# A minibinder interface with Nocardia RNA polymerase subunit beta

The starting design was a 65-residue minibinder that laid its first and third helices against the beta subunit of DNA-directed RNA polymerase from Nocardia. All structures and outcomes described here were computed, not measured.

Target sequence, possibly a single domain: MEHVPFGDTPFTRCLFYRKVCDLPATIDPPEIGRIVMPADHVWAVMMPAHLGQRVRVHLRNRGAETGPIISHLRSNRWSYLVRPDLPDETALFAELFRIDVSVVRTGGTIALPSPTDRGARFRRWIQPPRCAFRPSGQAIVASIRACAGAHAGWGGRRS

Starting binder sequence: SNPDDIDPEEVFESLREAAQGDPARQDELERQLKERLERTGLSEEDKRRYLRFFDEFFAMIRASS

This is the structural model for those sequences.
């Protein structure tokens, strides 16, 4: 089981996110202790959990670091936190949408796991942030494409 | 750098203890944390981020005492 980030209160968790992880987290609303950040210097690539797992294995097998990964248990989706380097092209986002991949881009809001989140069924870290590292959004999309293409071509051919 | 160079649970426990301790204990724990950080294989940028975090955390708990 992966360790959770430092902070057993929303305030201390946000301090860790902001100072160590370079995630511009705020508590909103304060009475609930929900932690959010604007998508600006960080984007999220959201995908079905089964695809997220395949991408994680694919990156690991290639010796690449995955960066932070959030599980949204109720919707069974994973979010990869990435650098905002994807081109603003309608065709790209349409391609991703067709395989149930969406990107939270500049202007959006990303929810981060908070110690006040309740139940095992909502946000938790699959891969907790330990430093400021985040993979390129393009690297994650390339991995998604490899995993989706491999599914289409699956079967012990070639050899 | 290797993200496993710092054991987050040990850092967390030291910070939790510092929040409950007297000023002398806080100073000692801060020094120990900074010494541990220096021995890690983290990048210099990541070390600076952790140092700033430690400085701010300890300033916060000293102001709350």
């Amino acid at each position: 089981m992966e360790h959770v980030p430092f902070g057993d209160t929303p305030f201390t968790r946000c301090l860790f996110y902001r100072k160590v992880c370079d995630l511009p987290a705020t508590i909103d609303p304060p009475e609930i202790g929900r932690i959010v950040m604007p998508a600006d210097h960080v984007w999220a690539v959201m995908m079905p959990a089964h695809l997220g797992q395949r991408v994680r294995v694919h990156l690991r097998n290639r010796g690449a670091e995955t960066g932070p990964i959030i599980s949204h248990l109720r919707s069974n989706r994973w979010s990869y936190l990435v650098r905002p380097d994807l081109p603003d092209e309608t065709a790209l986002f349409a391609e991703l949408f067709r395989i149930d991949v969406s990107v939270v881009r500049t202007g959006g809001t990303i929810a981060l796991p908070s110690p006040t989140d309740r139940g095992a069924r909502f946000r938790r870290w699959i891969q907790p942030p330990r430093c400021a590292f985040r993979p390129s959004g393009q690297a994650i999309v390339a991995s998604i494409r490899a995993c989706a293409g491999a599914h289409a071509g699956w079967g012990g051919r070639r050899s | 750098s290797n993200p496993d160079d710092i054991d987050p649970e040990e850092v967390f426990e030291s910070l939790r203890e510092a929040a409950q301790g007297d000023p002398a204990r806080q100073d000692e724990l801060e020094r120990q944390l900074k010494e541990r950080l220096e021995r890690t294989g983290l990048s210099e940028e990541d070390k600076r981020r952790y140092l700033r975090f430690f400085d701010e955390f300890f300033a916060m708990i000293r102001a709350s005492s």

On binder helix 3, Tyr50 and Phe53 covered a hydrophobic patch around target Phe16 and Val20, flanked by salt bridges from Arg49 to target Asp22 and from Glu56 to target Lys19. Helix 1 lay along the target loop bearing Phe6 and Asp8. Throughout, residues belong to the binder unless assigned to the target.

## The hydrophobic patch and its margins

The first mutant, with tryptophan in place of Phe12 and lysine in place of Arg49, gave poorer predicted binding. Phe12 had touched target Phe6 and Asp8, while Arg49 had lain against target Val20 and Ala132 beside its salt bridge. The mutant could not be placed reliably. Lysine keeps the charge but lacks arginine's flat guanidinium group, which may have mattered, as may tryptophan's bulk.

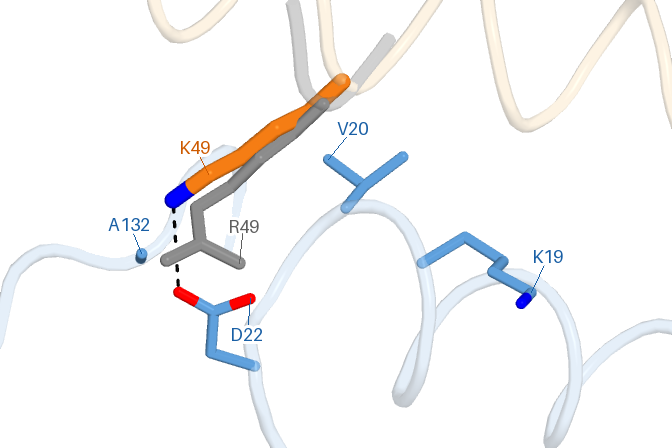
Lysine (orange) in place of Arg49 (gray), with target Lys19, Val20, Asp22 and Ala132 (blue). Throughout, dashed lines are the polar contacts of just the one model drawn; the text goes by what most predictions agree on, which may be fewer bonds.

With tyrosine in place of Pro3, arginine in place of Asp4 and alanine in place of Gly21, the modelled interface was worse. None of these loop residues had held a steady target contact, and the mutant's placement was uncertain, so the contacts did not explain the loss.

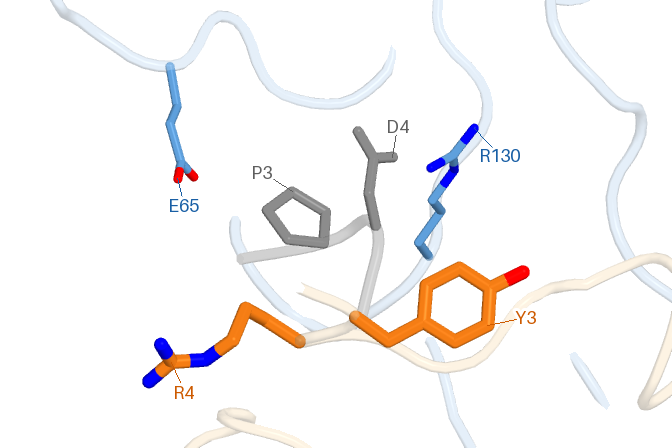
Tyrosine and arginine in place of Pro3 and Asp4, overlaid on the earlier pose, with target Glu65 and Arg130.

Glutamine in place of Asp4 was combined with arginine in place of Pro8, and the computed verdict was a loss. Pro8 had grazed target Arg130. No dependable pose emerged, but repulsion between arginines or a disturbed start to helix 1 could have contributed.

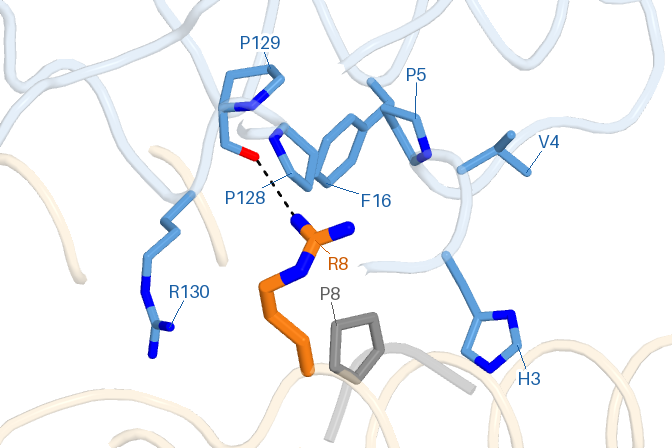
Arginine in place of Pro8, with target residues including Phe16, Pro128 and Arg130.

A mutant with asparagine in place of Asp4 and glycine in place of Asp46 was predicted to bind far less strongly than the starting design. Asp46 had rested on target Cys131. Glycine removes that side chain and may have loosened helix 3, although the new contacts could not be established.

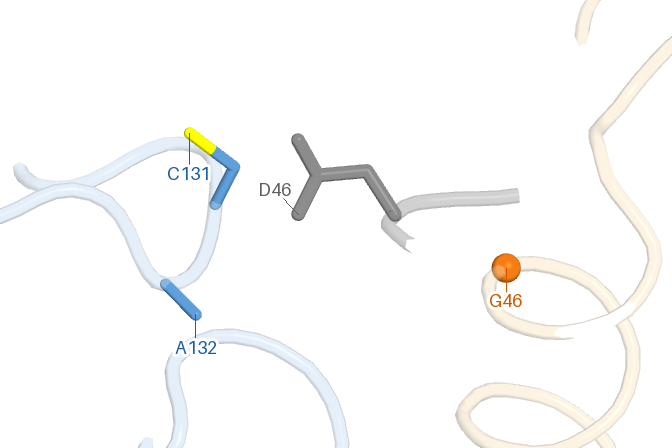
Glycine in place of Asp46, with target Cys131 and Ala132.

Glutamate in place of Pro8 with aspartate in place of Phe53 gave far poorer predicted binding. Whereas Pro8 was peripheral, Phe53 had nestled among target Phe6, Leu15, Phe16, Lys19 and Val20. The mutant found no convincing position, plausibly because burying a carboxylate in such nonpolar surroundings is costly. The starting design remained the current lead.

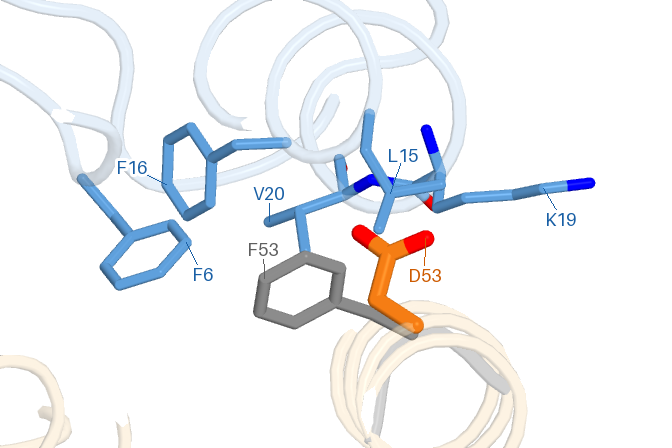
Aspartate in place of Phe53, overlaid on the earlier pose, with target Phe6, Leu15, Phe16, Lys19 and Val20.

## The target's Asp8 loop and adjoining helix

With isoleucine in place of Leu15, glutamate in place of Arg16 and serine in place of Arg52, the modelled interface was far better. Ser52 hydrogen-bonded to target Lys19, where Arg52 had made no lasting contact, and Phe57 gained a contact with target Thr12. Yet position 15 lost its contact with target Phe6, and the salt bridge from position 16 to target Asp8 became a glancing touch. Removing a positive charge near target Lys19 may have helped, but no substitution was isolated. All three were carried forward.

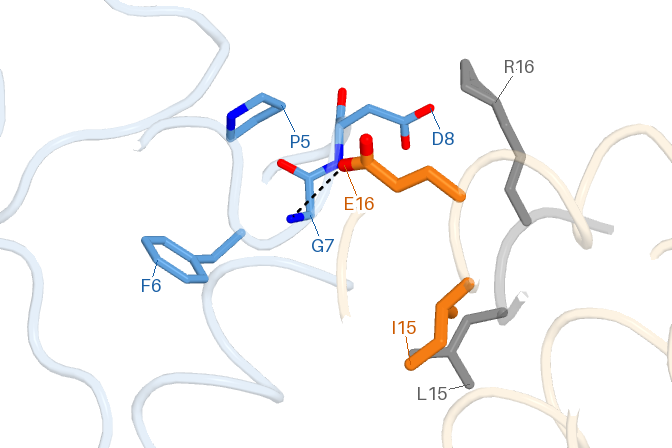
Glutamate in place of Arg16 and isoleucine in place of Leu15, with target Pro5 to Asp8.

For tryptophan in place of Phe12 with phenylalanine in place of Asp46, the computed verdict was a large loss. Trp12 met target Asp8 instead of target Phe6 and Gly7. Phe46 reached beyond target Cys131 to target Val20 and Arg130, but Arg49 lost its packing against target Asp22, and Tyr50 its hydrogen bond to the target Arg130 backbone. The added bulk may have displaced more useful interactions.

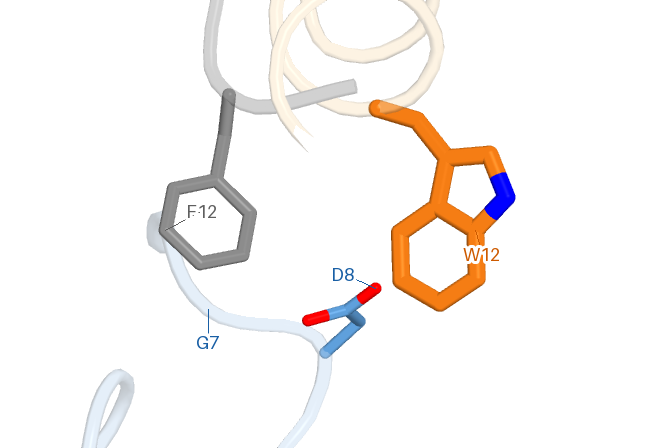
Tryptophan in place of Phe12, the old binder overlaid on the new pose, with target Gly7 and Asp8.

A mutant with isoleucine in place of Tyr50 and methionine in place of Phe57 was expected to bind far less strongly than the current lead. Tyr50 had covered target Phe16 and Val20, and Phe57 had touched target Thr12. The new pose was unreliable, but an isoleucine side chain cannot hydrogen-bond to the target Arg130 backbone, a possible part of the cost.

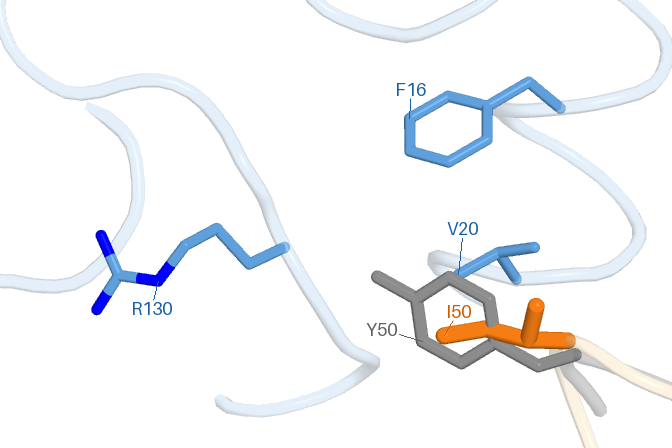
Isoleucine in place of Tyr50, with target Phe16, Val20 and Arg130.

Aspartate in place of Glu16, glutamate in place of Asp46 and serine in place of Glu56 gave far poorer predicted binding, without a trustworthy pose. The acidic exchanges kept their charge but altered reach near target Asp8 and Cys131. Glu56 had leaned on target Leu15 and paired with target Lys19, roles that a short, neutral serine probably could not fill.

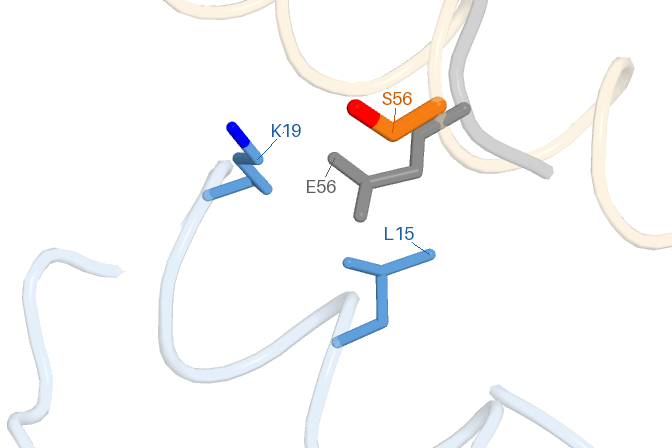
Serine in place of Glu56, overlaid on the earlier pose, with target Leu15 and Lys19.

With glutamine in place of Phe12 and histidine in place of Phe57, the modelled interface was far worse. Phe12 had lain against target Phe6 and Gly7, and Phe57 against target Thr12. Both replacements are more polar and may have been harder to bury, although their placement was unresolved.

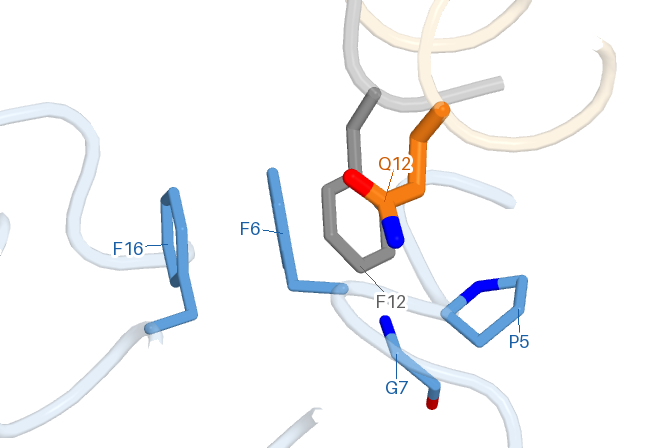
Glutamine in place of Phe12, overlaid on the earlier pose, with target Pro5, Phe6, Gly7 and Phe16.

Tryptophan in place of Asp7 was paired with tyrosine in place of Phe57, and the computed verdict was a gain. Asp7 had lacked a steady partner, whereas Trp7 settled against target Phe6. Tyr57 preserved the contact with target Thr12. The new aromatic contact was a plausible contributor, though the effects were not separated. This mutant became the current lead.

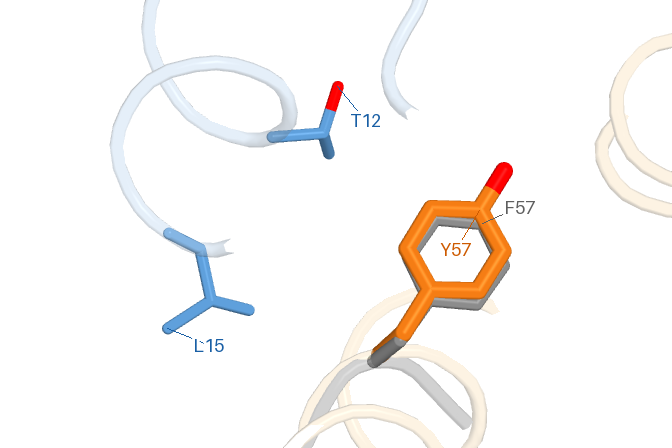
Tyrosine in place of Phe57, with target Thr12 and Leu15.

A mutant with aspartate in place of both Trp7 and Glu56 was predicted to bind less strongly than the current lead. Asp7 gave up target Phe6 and only brushed target His3. The shorter Asp56 kept the salt bridge to target Lys19 but no longer reached target Leu15, suggesting that lost nonpolar contact was the cost.

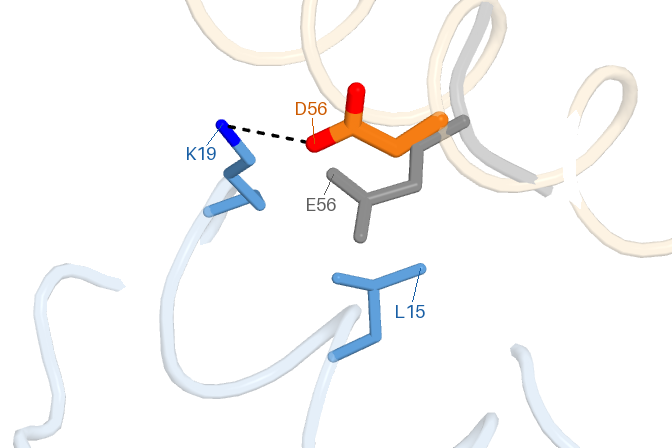
Aspartate in place of Glu56, with target Leu15 and Lys19.

## The target's Arg130 loop and the salt bridges

Tryptophan in place of Tyr50 with valine in place of Tyr57 greatly improved predicted binding. Trp50 retained the contacts with target Phe16, Val20 and Arg130, including the backbone hydrogen bond, which an indole NH can donate as a tyrosine hydroxyl does. Val57 left target Thr12 and only skimmed target Phe6 and Leu15.

The binder also shifted. Residues 7, 12, 50 and 53 released target Phe6, while Trp7 moved onto target Pro128 and Arg130, and Pro8 onto target Phe16. A larger ring at one position and a smaller side chain at the other may together have allowed this seating. Both substitutions were kept.

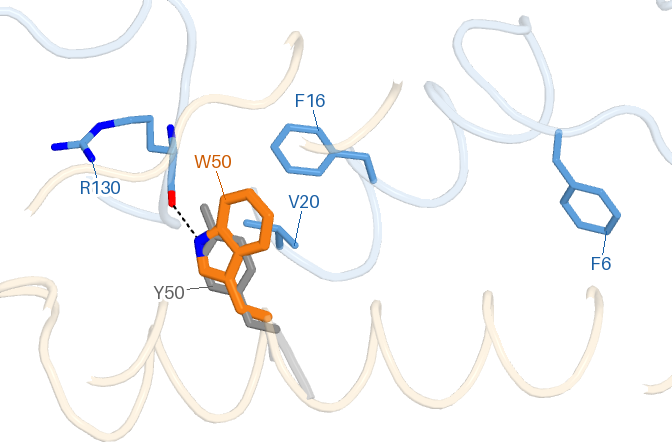
Tryptophan in place of Tyr50, with target Phe6, Phe16, Val20 and Arg130.

With threonine in place of Asp46 and aspartate in place of Glu56, the modelled interface was about as good, and the current lead stood. Thr46 still met target Cys131, and Asp56 lost target Leu15 but kept its salt bridge while lying against target Lys19. Phe53 ceased to touch that lysine, and Arg49 traded target Ala132 for a hydrogen bond to the lysine's backbone. These changes apparently balanced.

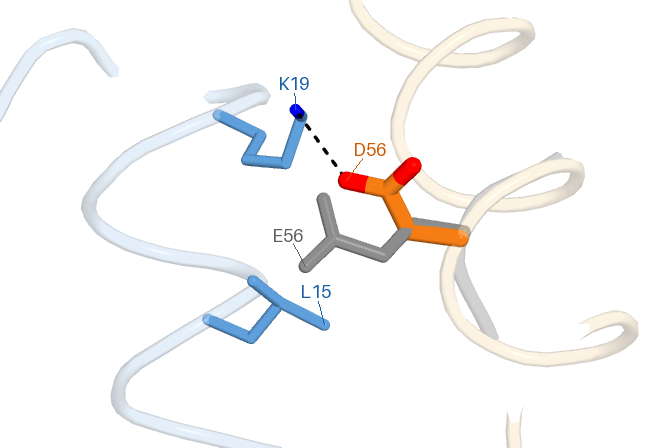
Aspartate in place of Glu56, shown with target Leu15 and Lys19.

For glutamate in place of Asp5 with glycine in place of Arg49, the computed verdict was a large loss. In the current lead, Asp5 formed a salt bridge with target Arg130, and Arg49 with target Asp22. The mutant's position was uncertain. Glutamate could in principle preserve the first pairing, but glycine cannot make the second and may have destabilized the helix.

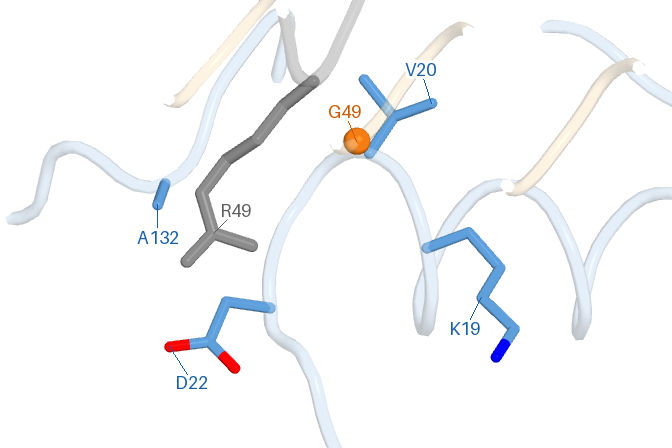
Glycine in place of Arg49, with target Lys19, Val20, Asp22 and Ala132.

A mutant with aspartate in place of Arg49, isoleucine in place of Val57 and arginine in place of Ile61 was expected to bind far less strongly than the current lead. No reliable arrangement emerged. Val57 had made only light contact, but Asp49 could have repelled target Asp22, and Arg61 introduced charge where isoleucine had covered target Phe6.

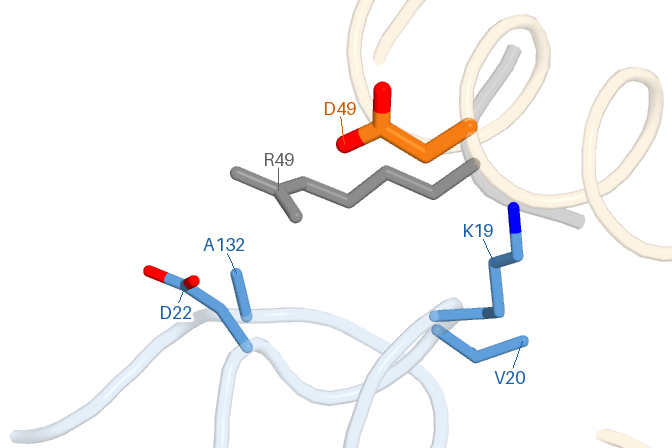
Aspartate in place of Arg49, overlaid on the earlier pose, with target Lys19, Val20, Asp22 and Ala132.

Leucine in place of Asp5 with glutamine in place of Phe12 gave far poorer predicted binding. Leu5 lost the salt bridge and merely grazed target Arg130. Phe12 had sat among target Asp8, Thr12, Arg13 and Phe16, whereas Gln12 met target Phe6 and hydrogen-bonded to the target Gly7 backbone. The binder shifted, taking Trp7 from target Pro128 to target His3, and the new contacts apparently did not compensate.

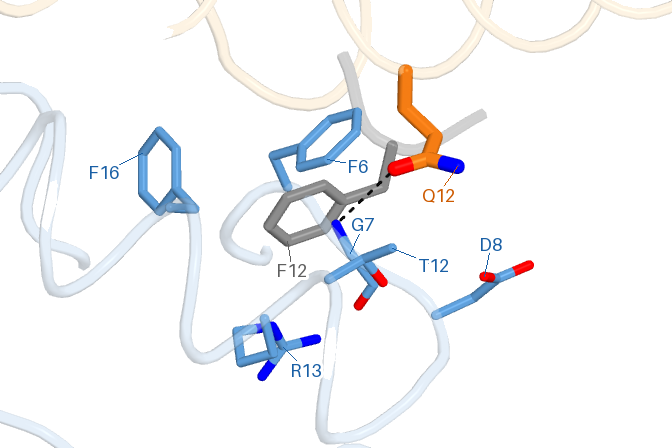
Glutamine in place of Phe12, with target Phe6, Gly7, Asp8, Thr12, Arg13 and Phe16.

## The interface as a whole

The best design was the mutant that introduced Trp50 and Val57, which also carried Trp7, Ile15, Glu16 and Ser52. Its modelled interface was well defined, and its predicted binding far exceeded that of the starting design.

Final binder sequence: SNPDDIWPEEVFESIEEAAQGDPARQDELERQLKERLERTGLSEEDKRRWLSFFDEVFAMIRASS

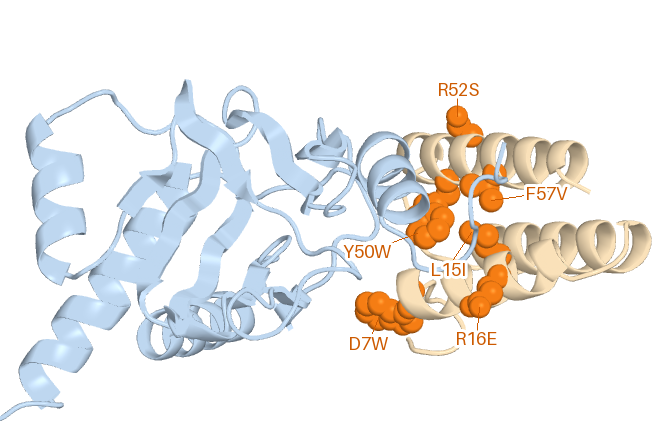
The final complex, with the target pale blue, the binder pale orange and side chains that differ from the start as orange spheres.

Because substitutions always came in groups, preferences at single positions remained inferences. The predictions favored an aromatic core around target Phe16: phenylalanine at positions 12 and 53, and at position 50 a ring able to hydrogen-bond to the target Arg130 backbone, at best tryptophan paired with valine at 57. Trp7 extended this surface to target Pro128, while the nonpolar Met60 and Ile61 covered target Phe6.

Around the core, the predictions favored complementary polar groups: Arg49 for target Asp22, Asp5 for target Arg130, and Ser52 with either acidic residue at 56 for target Lys19. Aspartate or threonine suited position 46. They disfavored designs with polar residues at 12 or 53, added bulk at 12 or 46, glycine at 46 or 49, or missing salt bridges at 5, 49 or 56.